The target is a bacterial nitric oxide dioxygenase, an enzyme that converts nitric oxide to nitrate.

Target sequence: MAELSAQAQLIVKGTAPLLKEKAAAVTTRMYELMFSNHPEVKPLFVNAPNNQNEILARSIIAYSENIDNLAALDGALDKIAQHHLNTKVKPEHYPIVAEALLQAMVEVLGDVVTDEILNAWKEAYWFLADVLIERENALYQQQAGLKVA

Starting binder, a 73-residue minibinder: QKYKLKKGSNMTPEEKLENLLDFLEDLYQRKKSGEESDEDAEKDKNEFLDDFKKEYPELESLAAIVMYLYFFQ

This is the structural model for those sequences.
Amino acid sequence: MAELSAQAQLIVKGTAPLLKEKAAAVTTRMYELMFSNHPEVKPLFVNAPNNQNEILARSIIAYSENIDNLAALDGALDKIAQHHLNTKVKPEHYPIVAEALLQAMVEVLGDVVTDEILNAWKEAYWFLADVLIERENALYQQQAGLKVA
Amino acid sequence: QKYKLKKGSNMTPEEKLENLLDFLEDLYQRKKSGEESDEDAEKDKNEFLDDFKKEYPELESLAAIVMYLYFFQ
Repeated sequence: MAELSAQAQLIVKGTAPLLKEKAAAVTTRMYELMFSNHPEVKPLFVNAPNNQNEILARSIIAYSENIDNLAALDGALDKIAQHHLNTKVKPEHYPIVAEALLQAMVEVLGDVVTDEILNAWKEAYWFLADVLIERENALYQQQAGLKVA
Repeated sequence: QKYKLKKGSNMTPEEKLENLLDFLEDLYQRKKSGEESDEDAEKDKNEFLDDFKKEYPELESLAAIVMYLYFFQ
């Protein structure tokens, strides 16, 4: 997933008000599903806010509106990726979150959330997740390269 | 020792956002070491974010991205 599609951006922007209205319910259900199905990830979320899905929507909107300023994130993204490595975040954790988020949206928001809407939010989630995964892998390889030297 | 918001007319947007990340890492280390309770850490975080948004309103959107990505979903 190299770029977030224009269609996904439009759908996320258009559905963000609905998710904002129900953010606590969606986020609460998402964590219930994750911790029920994957109890091993619970320590990763001890500091998670109760409106994480609203923050995701705001992040996609901010991305869409700040395309000229995204280079400003380069140093921040490296620091974020290092923090995730230090706290033992792994690539297999990202699909666990994606599945729980999408299922929570279906359960809390009901029939308003079509397959088209779910696919747009799935694309948006993975767009941001892949940016982090790419940087996390690069930092991991740098650490391995230092040991070789 | 609490990390403080850096202010300066010569800072780039990247430096401003890295200052936010440096604060977040310092806060994490203080919580991990037991130097700061969860309640005090949350208060410190909210105060720093409020100050950041007041000082750099043009970066509010990018700071939201940073906060989302930092706390792993």

The site is mostly helical. It includes a hydrophobic pocket lined by F45, V89, Y94 and V97, a neighbouring patch around I80, L128 and L132, and a polar rim with R58, K79 and H83. The binder lays its third helix and tail into this site, with its first helix alongside. Every structure and binding effect here is computed, not measured, and may be mistaken.

Each step edits the template, meaning the best design so far, and is judged against it.

## Step 1: L17F

Is the L17F variant a poorer binder than the template?

Prediction: yes, a poorer binder. In the first helix, L17 rests on target A72, whereas phenylalanine meets target L73. Binder E14 and L21 also lose packing, and binder Y70 loses its backbone hydrogen bond to target H84. The bulkier ring may nudge the binder out of position.

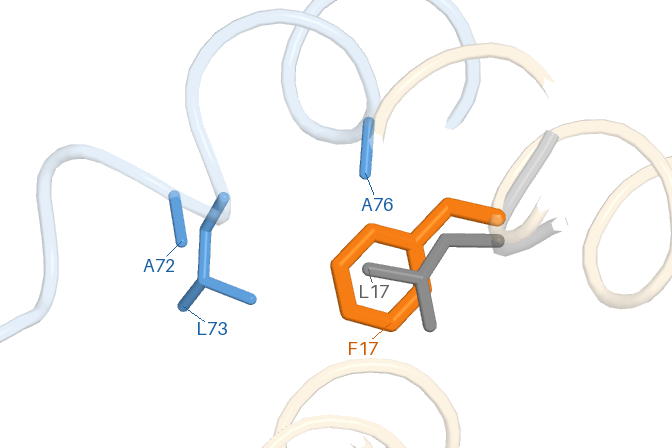
L17F near target A72, L73 and A76, with the old side chain gray, the new one orange and target residues blue. Each close-up shows one of several predicted models, with close polar atoms joined by dashes; only those that persist from model to model count as bonds in the text.

## Step 2: Y28S/V66F/Y68L/F72H

If Y28S/V66F/Y68L/F72H went into the binder, would the complex be more or less stable?

Prediction: much less stable, with no reliable pose. In the template, Y28 lies against target H83 and T87, Y68 covers target I55, L56 and S59, and F72 fills the hydrophobic pocket. V66 only grazes the target. Shrinking two rings and making another polar plausibly costs packing, but the blame cannot be divided.

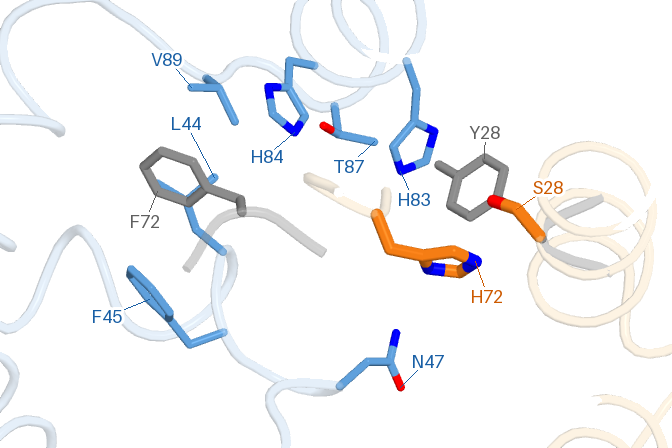
F72H and Y28S overlaid on the template's pose, near target F45, H83, H84 and T87.

## Step 3: E14A/K31R/Y68F/F72L

Does E14A/K31R/Y68F/F72L make the association less stable?

Prediction: yes, less stable. Leucine at 72 only skims the pocket that phenylalanine fills, and F68 loses the tyrosine's contacts with target Q52 and L128. A14 loosens from target A72, and R31 lacks the lysine's hydrogen bond to target N47. A new backbone hydrogen bond from binder F71 to target Q52 apparently cannot compensate.

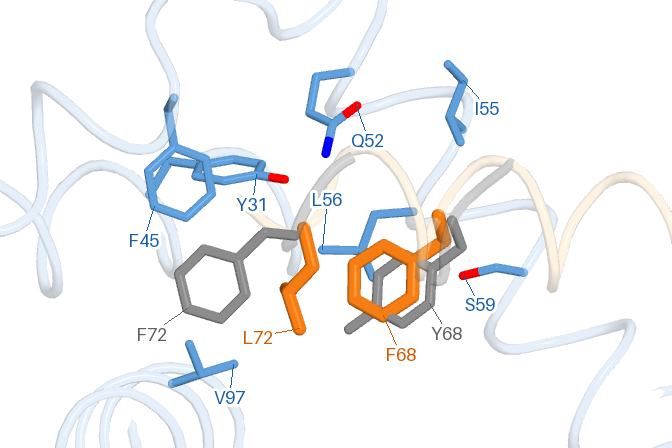
F72L and Y68F among target F45, Q52, I55, L56 and V97.

## Step 4: F72A

Suppose someone swapped in F72A. Would that be an upgrade for binding?

Prediction: no, a downgrade. From the binder's tail, F72 reaches target L44, F45, H84, V89, H93, Y94 and V97. Alanine merely brushes target F45 and Q52, and binder Y70 loses its backbone bond to target H84. This lone edit suggests that filling the pocket matters.

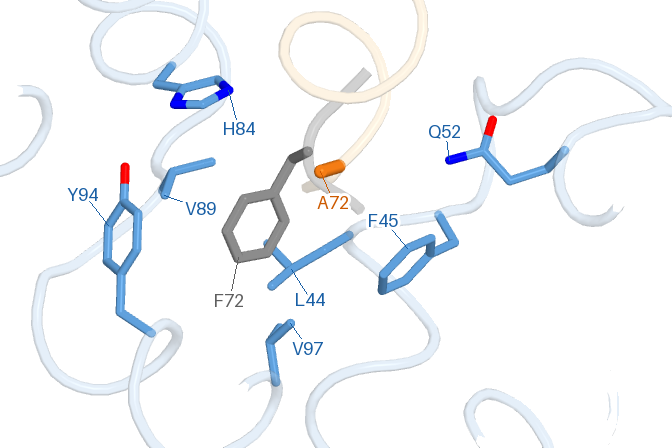
F72A beside target L44, F45, H84, V89, Y94 and V97.

## Step 5: L69K

Does L69K make a poorer binder than the template?

Prediction: yes, far poorer, and the binder finds no dependable position. L69, in the third helix, sits against target I80 and L132. Lysine would bring a charge into these greasy surroundings, where shedding its water is probably too costly.

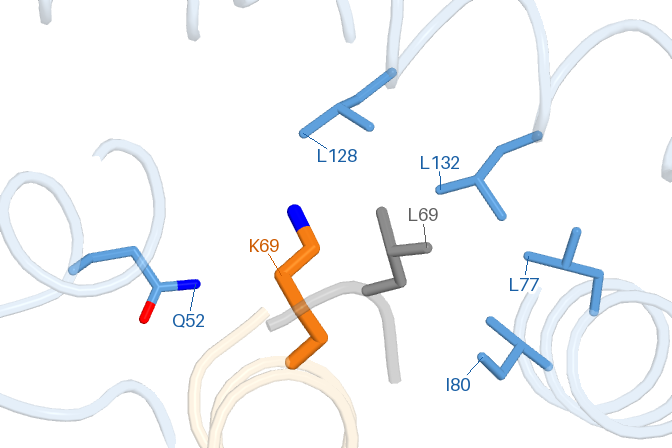
L69K overlaid on the template's pose, near target I80, L128 and L132.

## Step 6: L69W

With L69W in the binder, would the complex be more or less stable?

Prediction: more stable. Tryptophan keeps the leucine's packing on target I80 and L132 and its backbone bond to H84, while extending to target Y94, Y125, L128 and A129. The broad indole seems to fill hydrophobic space that leucine leaves empty.

The first helix loses some packing, but binder E18 gains a salt bridge to target K79, binder S61 a hydrogen bond to target N66, and binder E42 a contact with target N50. L69W joins the template.

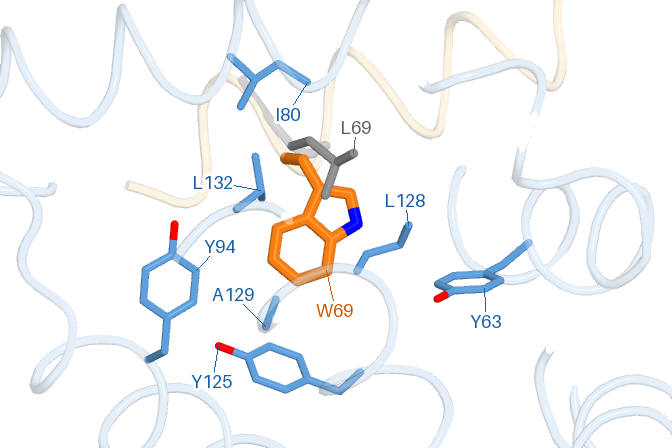
L69W among target I80, Y94, Y125, L128, A129 and L132.

## Step 7: E25R/V66E

Does E25R/V66E destabilize the association?

Prediction: yes, severely, leaving no trustworthy pose. E25 hydrogen-bonds to target H83, and V66 lies lightly against target L73, A76 and I80. Arginine reverses the charge at 25, while glutamate puts an acid beside nonpolar groups. Either could be responsible.

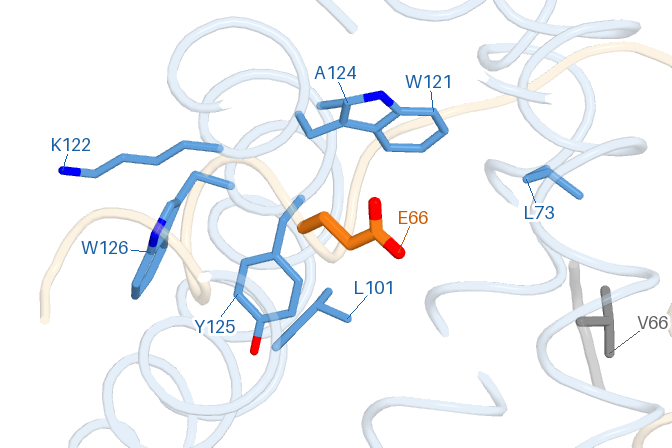
V66E overlaid on the template's pose, with target L73, W121 and Y125.

## Step 8: L21F/E25L/I65V/W69Y

Would swapping in L21F/E25L/I65V/W69Y be an upgrade?

Prediction: no, a large downgrade, with the pose uncertain. Leucine cannot make E25's hydrogen bond, and phenylalanine adds bulk where L21 meets target A76 and K79. Valine trims I65, which nestles against target A62, Y63 and L73, and tyrosine is smaller and more polar than W69. These effects cannot be separated.

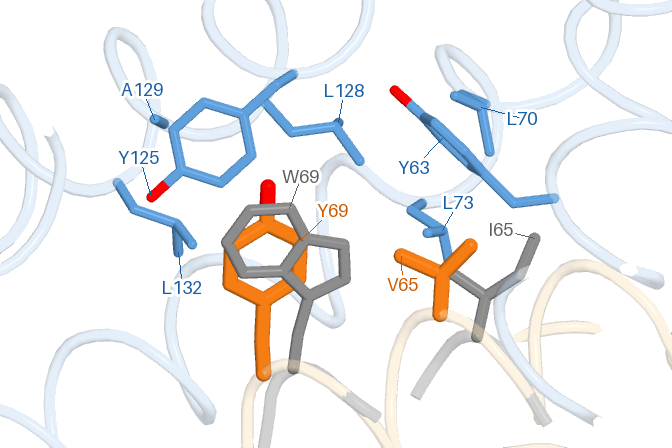
W69Y and I65V near target Y63, L73, Y125, L128 and L132.

## Step 9: E18Q/M67L/Y68T/F71S

Is the E18Q/M67L/Y68T/F71S variant a poorer binder?

Prediction: yes, poorer. Q18 still touches target K79 but, being neutral, forms no salt bridge. Positions 67 and 71 let go of target I55 and P49 respectively. T68 hydrogen-bonds to target S59 but gives up target I55 and L56. Binder E25 and S61 also lose their hydrogen bonds, so the losses may simply add up.

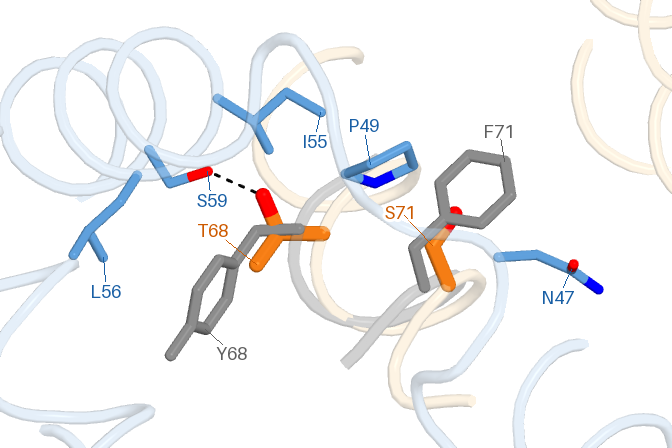
Y68T and F71S near target P49, I55, L56 and S59.

## Step 10: E18Y/L21K/Y28I/I65S

If E18Y/L21K/Y28I/I65S went in, would the complex be more or less stable?

Prediction: far less stable, with no clear binding position. The edits remove E18's charge, put lysine close to target K79, take away the ring lying on target H83, and replace hydrophobic I65 with a small polar residue. Each is a plausible liability, and none is tested alone.

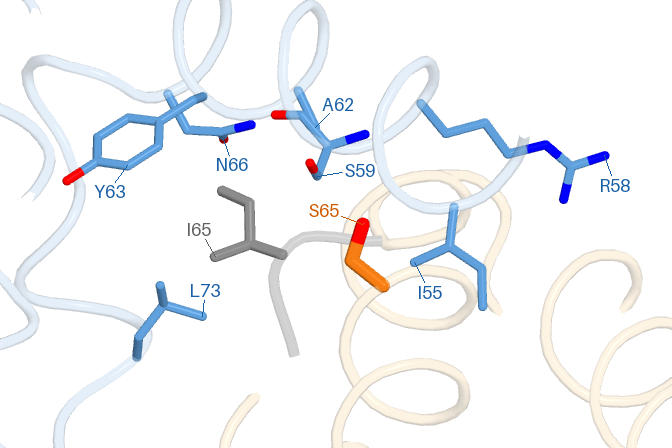
I65S overlaid on the template's pose, near target A62, Y63 and L73.

## Step 11: K45R/Q73N

Does K45R/Q73N make the association less stable?

Prediction: no, it becomes more stable. In the second helix, R45 touches target P49 just as lysine does. At the binder's tip, Q73 only grazes target F45 in the template, whereas N73 packs on target V97 and makes backbone hydrogen bonds to target Y31 and Q52. The shorter amide may help the tail settle, though the pair shares the credit. Both edits are carried forward.

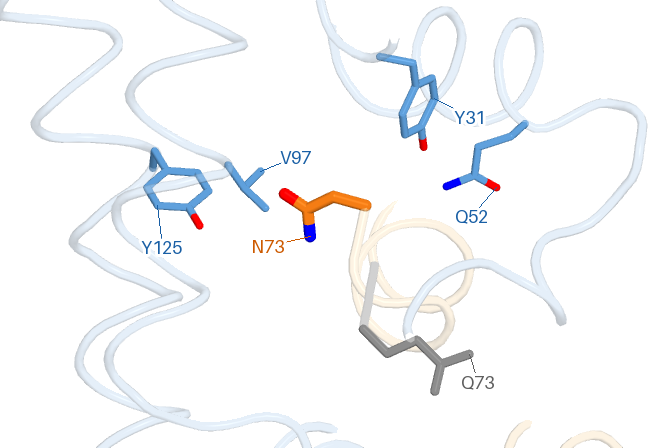
Q73N, with the old binder laid onto the new pose, near target Y31, Q52 and V97.

## Step 12: A64M/F71Y

Suppose someone swapped in A64M/F71Y. Would binding improve?

Prediction: no, it is a downgrade. Methionine extends from target R58 to I55 and S59, and tyrosine spreads from target P49 to N47 and A48. However, binder K31 and S61 lose their hydrogen bonds, and binder Y68 leaves target I55. M64 and Y68, a helical turn apart, may compete for space.

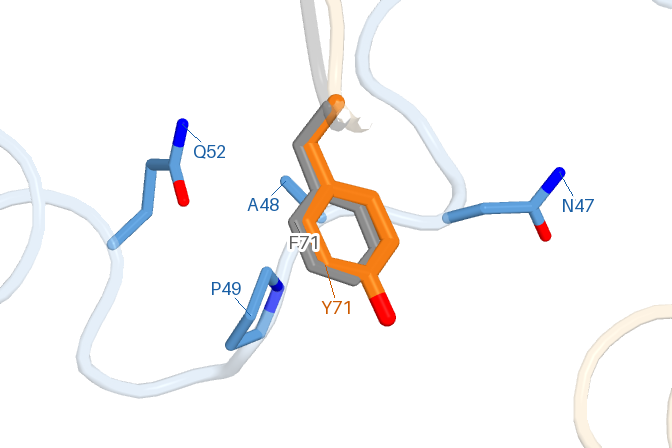
F71Y beside target N47, A48, P49 and Q52.

## Step 13: L21F/Y28F/E60W/F72H

Is L21F/Y28F/E60W/F72H a poorer binder than the template?

Prediction: yes, much poorer, without a credible pose. Tryptophan removes E60's salt bridge to target R58, and histidine brings polarity into F72's pocket. In the first helix, position 21 grows and position 28 loses its hydroxyl. The first two changes are natural suspects, but neither is isolated.

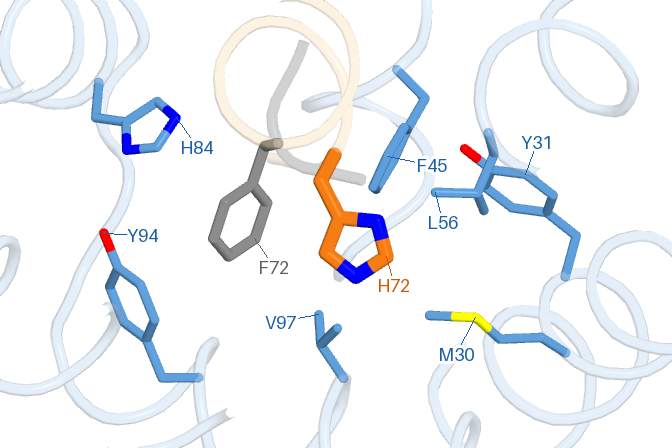
F72H among target Y31, F45, H84, Y94 and V97.

## Step 14: E14K/L17V/E60A/F72E

With E14K/L17V/E60A/F72E, would the complex be more or less stable?

Prediction: much less stable, and no pose can be trusted. E14 and L17 have little hold on the target in this template. Suspicion therefore falls on losing the bridge to target R58 and putting an acid into the hydrophobic pocket.

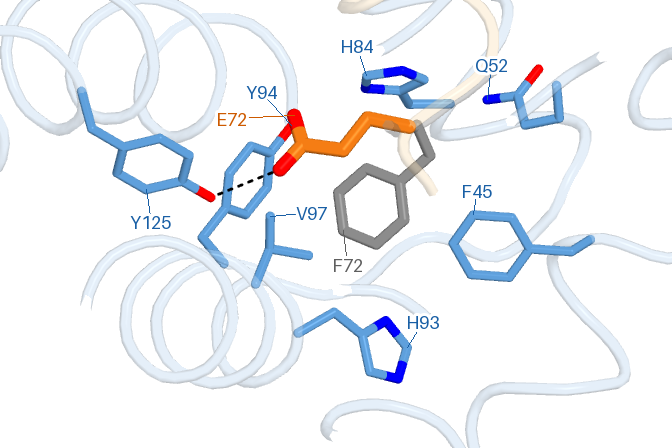
F72E near target F45, H84, H93, Y94 and V97.

## Step 15: W69F/F72K

Does W69F/F72K weaken the association?

Prediction: yes, greatly, and the binder's placement becomes uncertain. Phenylalanine offers less surface than W69 to target Y125, L128 and L132, while lysine introduces a charge where F72 meets target F45 and V97. Both deep hydrophobic contacts are probably compromised.

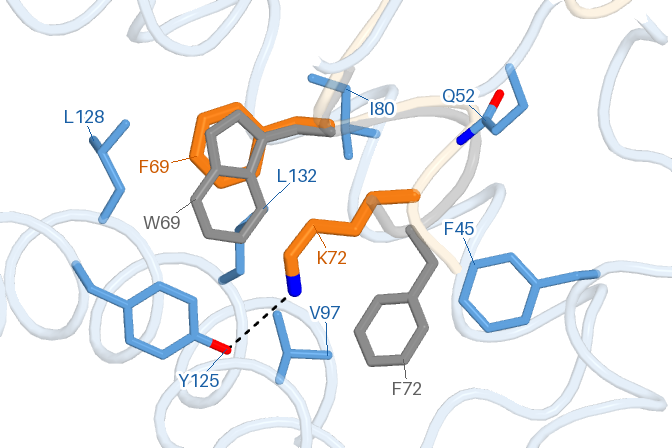
F72K and W69F near target F45, V97, Y125, L128 and L132.

## Step 16: L21A/A64M/Y68S/F71Y

Would swapping in L21A/A64M/Y68S/F71Y be an upgrade?

Prediction: yes, an upgrade. Y71 again spans target N47, A48 and P49, while M64, like the alanine it replaces, packs only on target R58. S68 keeps target L56 but releases I55 and S59. A21 retains target A76 and K79, and binder L17, E18 and D22 gain packing on target A72, G75 and K79 respectively. Binder K31 loses its hydrogen bond.

Compared with step 12, the difference is L21A/Y68S. Smaller side chains may let the helices settle closer or relieve crowding, though we cannot tell which edit matters. All four are kept.

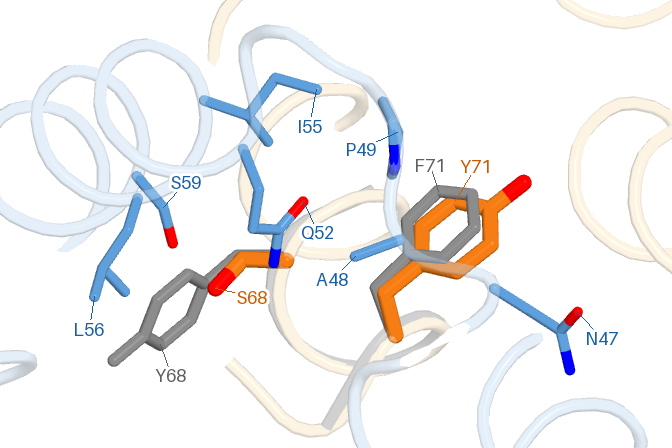
F71Y and Y68S near target N47, A48, P49, I55, L56 and S59.

## What the target wants

The best design carries L21A/K45R/A64M/Y68S/L69W/F71Y/Q73N. It is predicted to bind far better than the start, with a confidently modelled interface.

Final sequence: QKYKLKKGSNMTPEEKLENLADFLEDLYQRKKSGEESDEDAEKDRNEFLDDFKKEYPELESLAMIVMSWYYFN

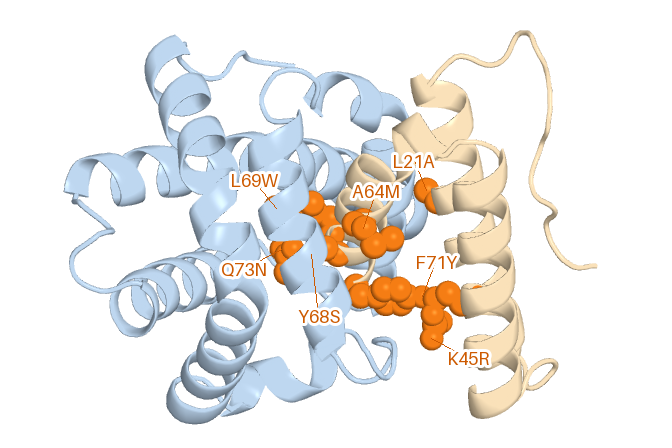
The final complex, with the target pale blue, the binder pale orange and side chains that differ from the start as orange spheres.

The predictions favor two large hydrophobic anchors on the binder: tryptophan at 69, against target Y125, L128 and L132, and phenylalanine at 72, in the pocket by target F45 and V97. Single edits support both. Hydrophobic L62 and I65 add packing on target L73, and binder Y28 and Y70 lie against target H83.

At the rim, the favored design keeps acids at 18 and 22 for target K79, at 25 for target H83 and at 60 for target R58, though none is tested alone. Small residues at 21 and 68 are favored in combination with M64 and Y71, and N73 together with R45.

The predictions argue against lysine at 69, smaller, polar or charged replacements at 72, and phenylalanine at 17. Extra bulk appears to pay where there is room for it, and may otherwise disturb neighbouring contacts.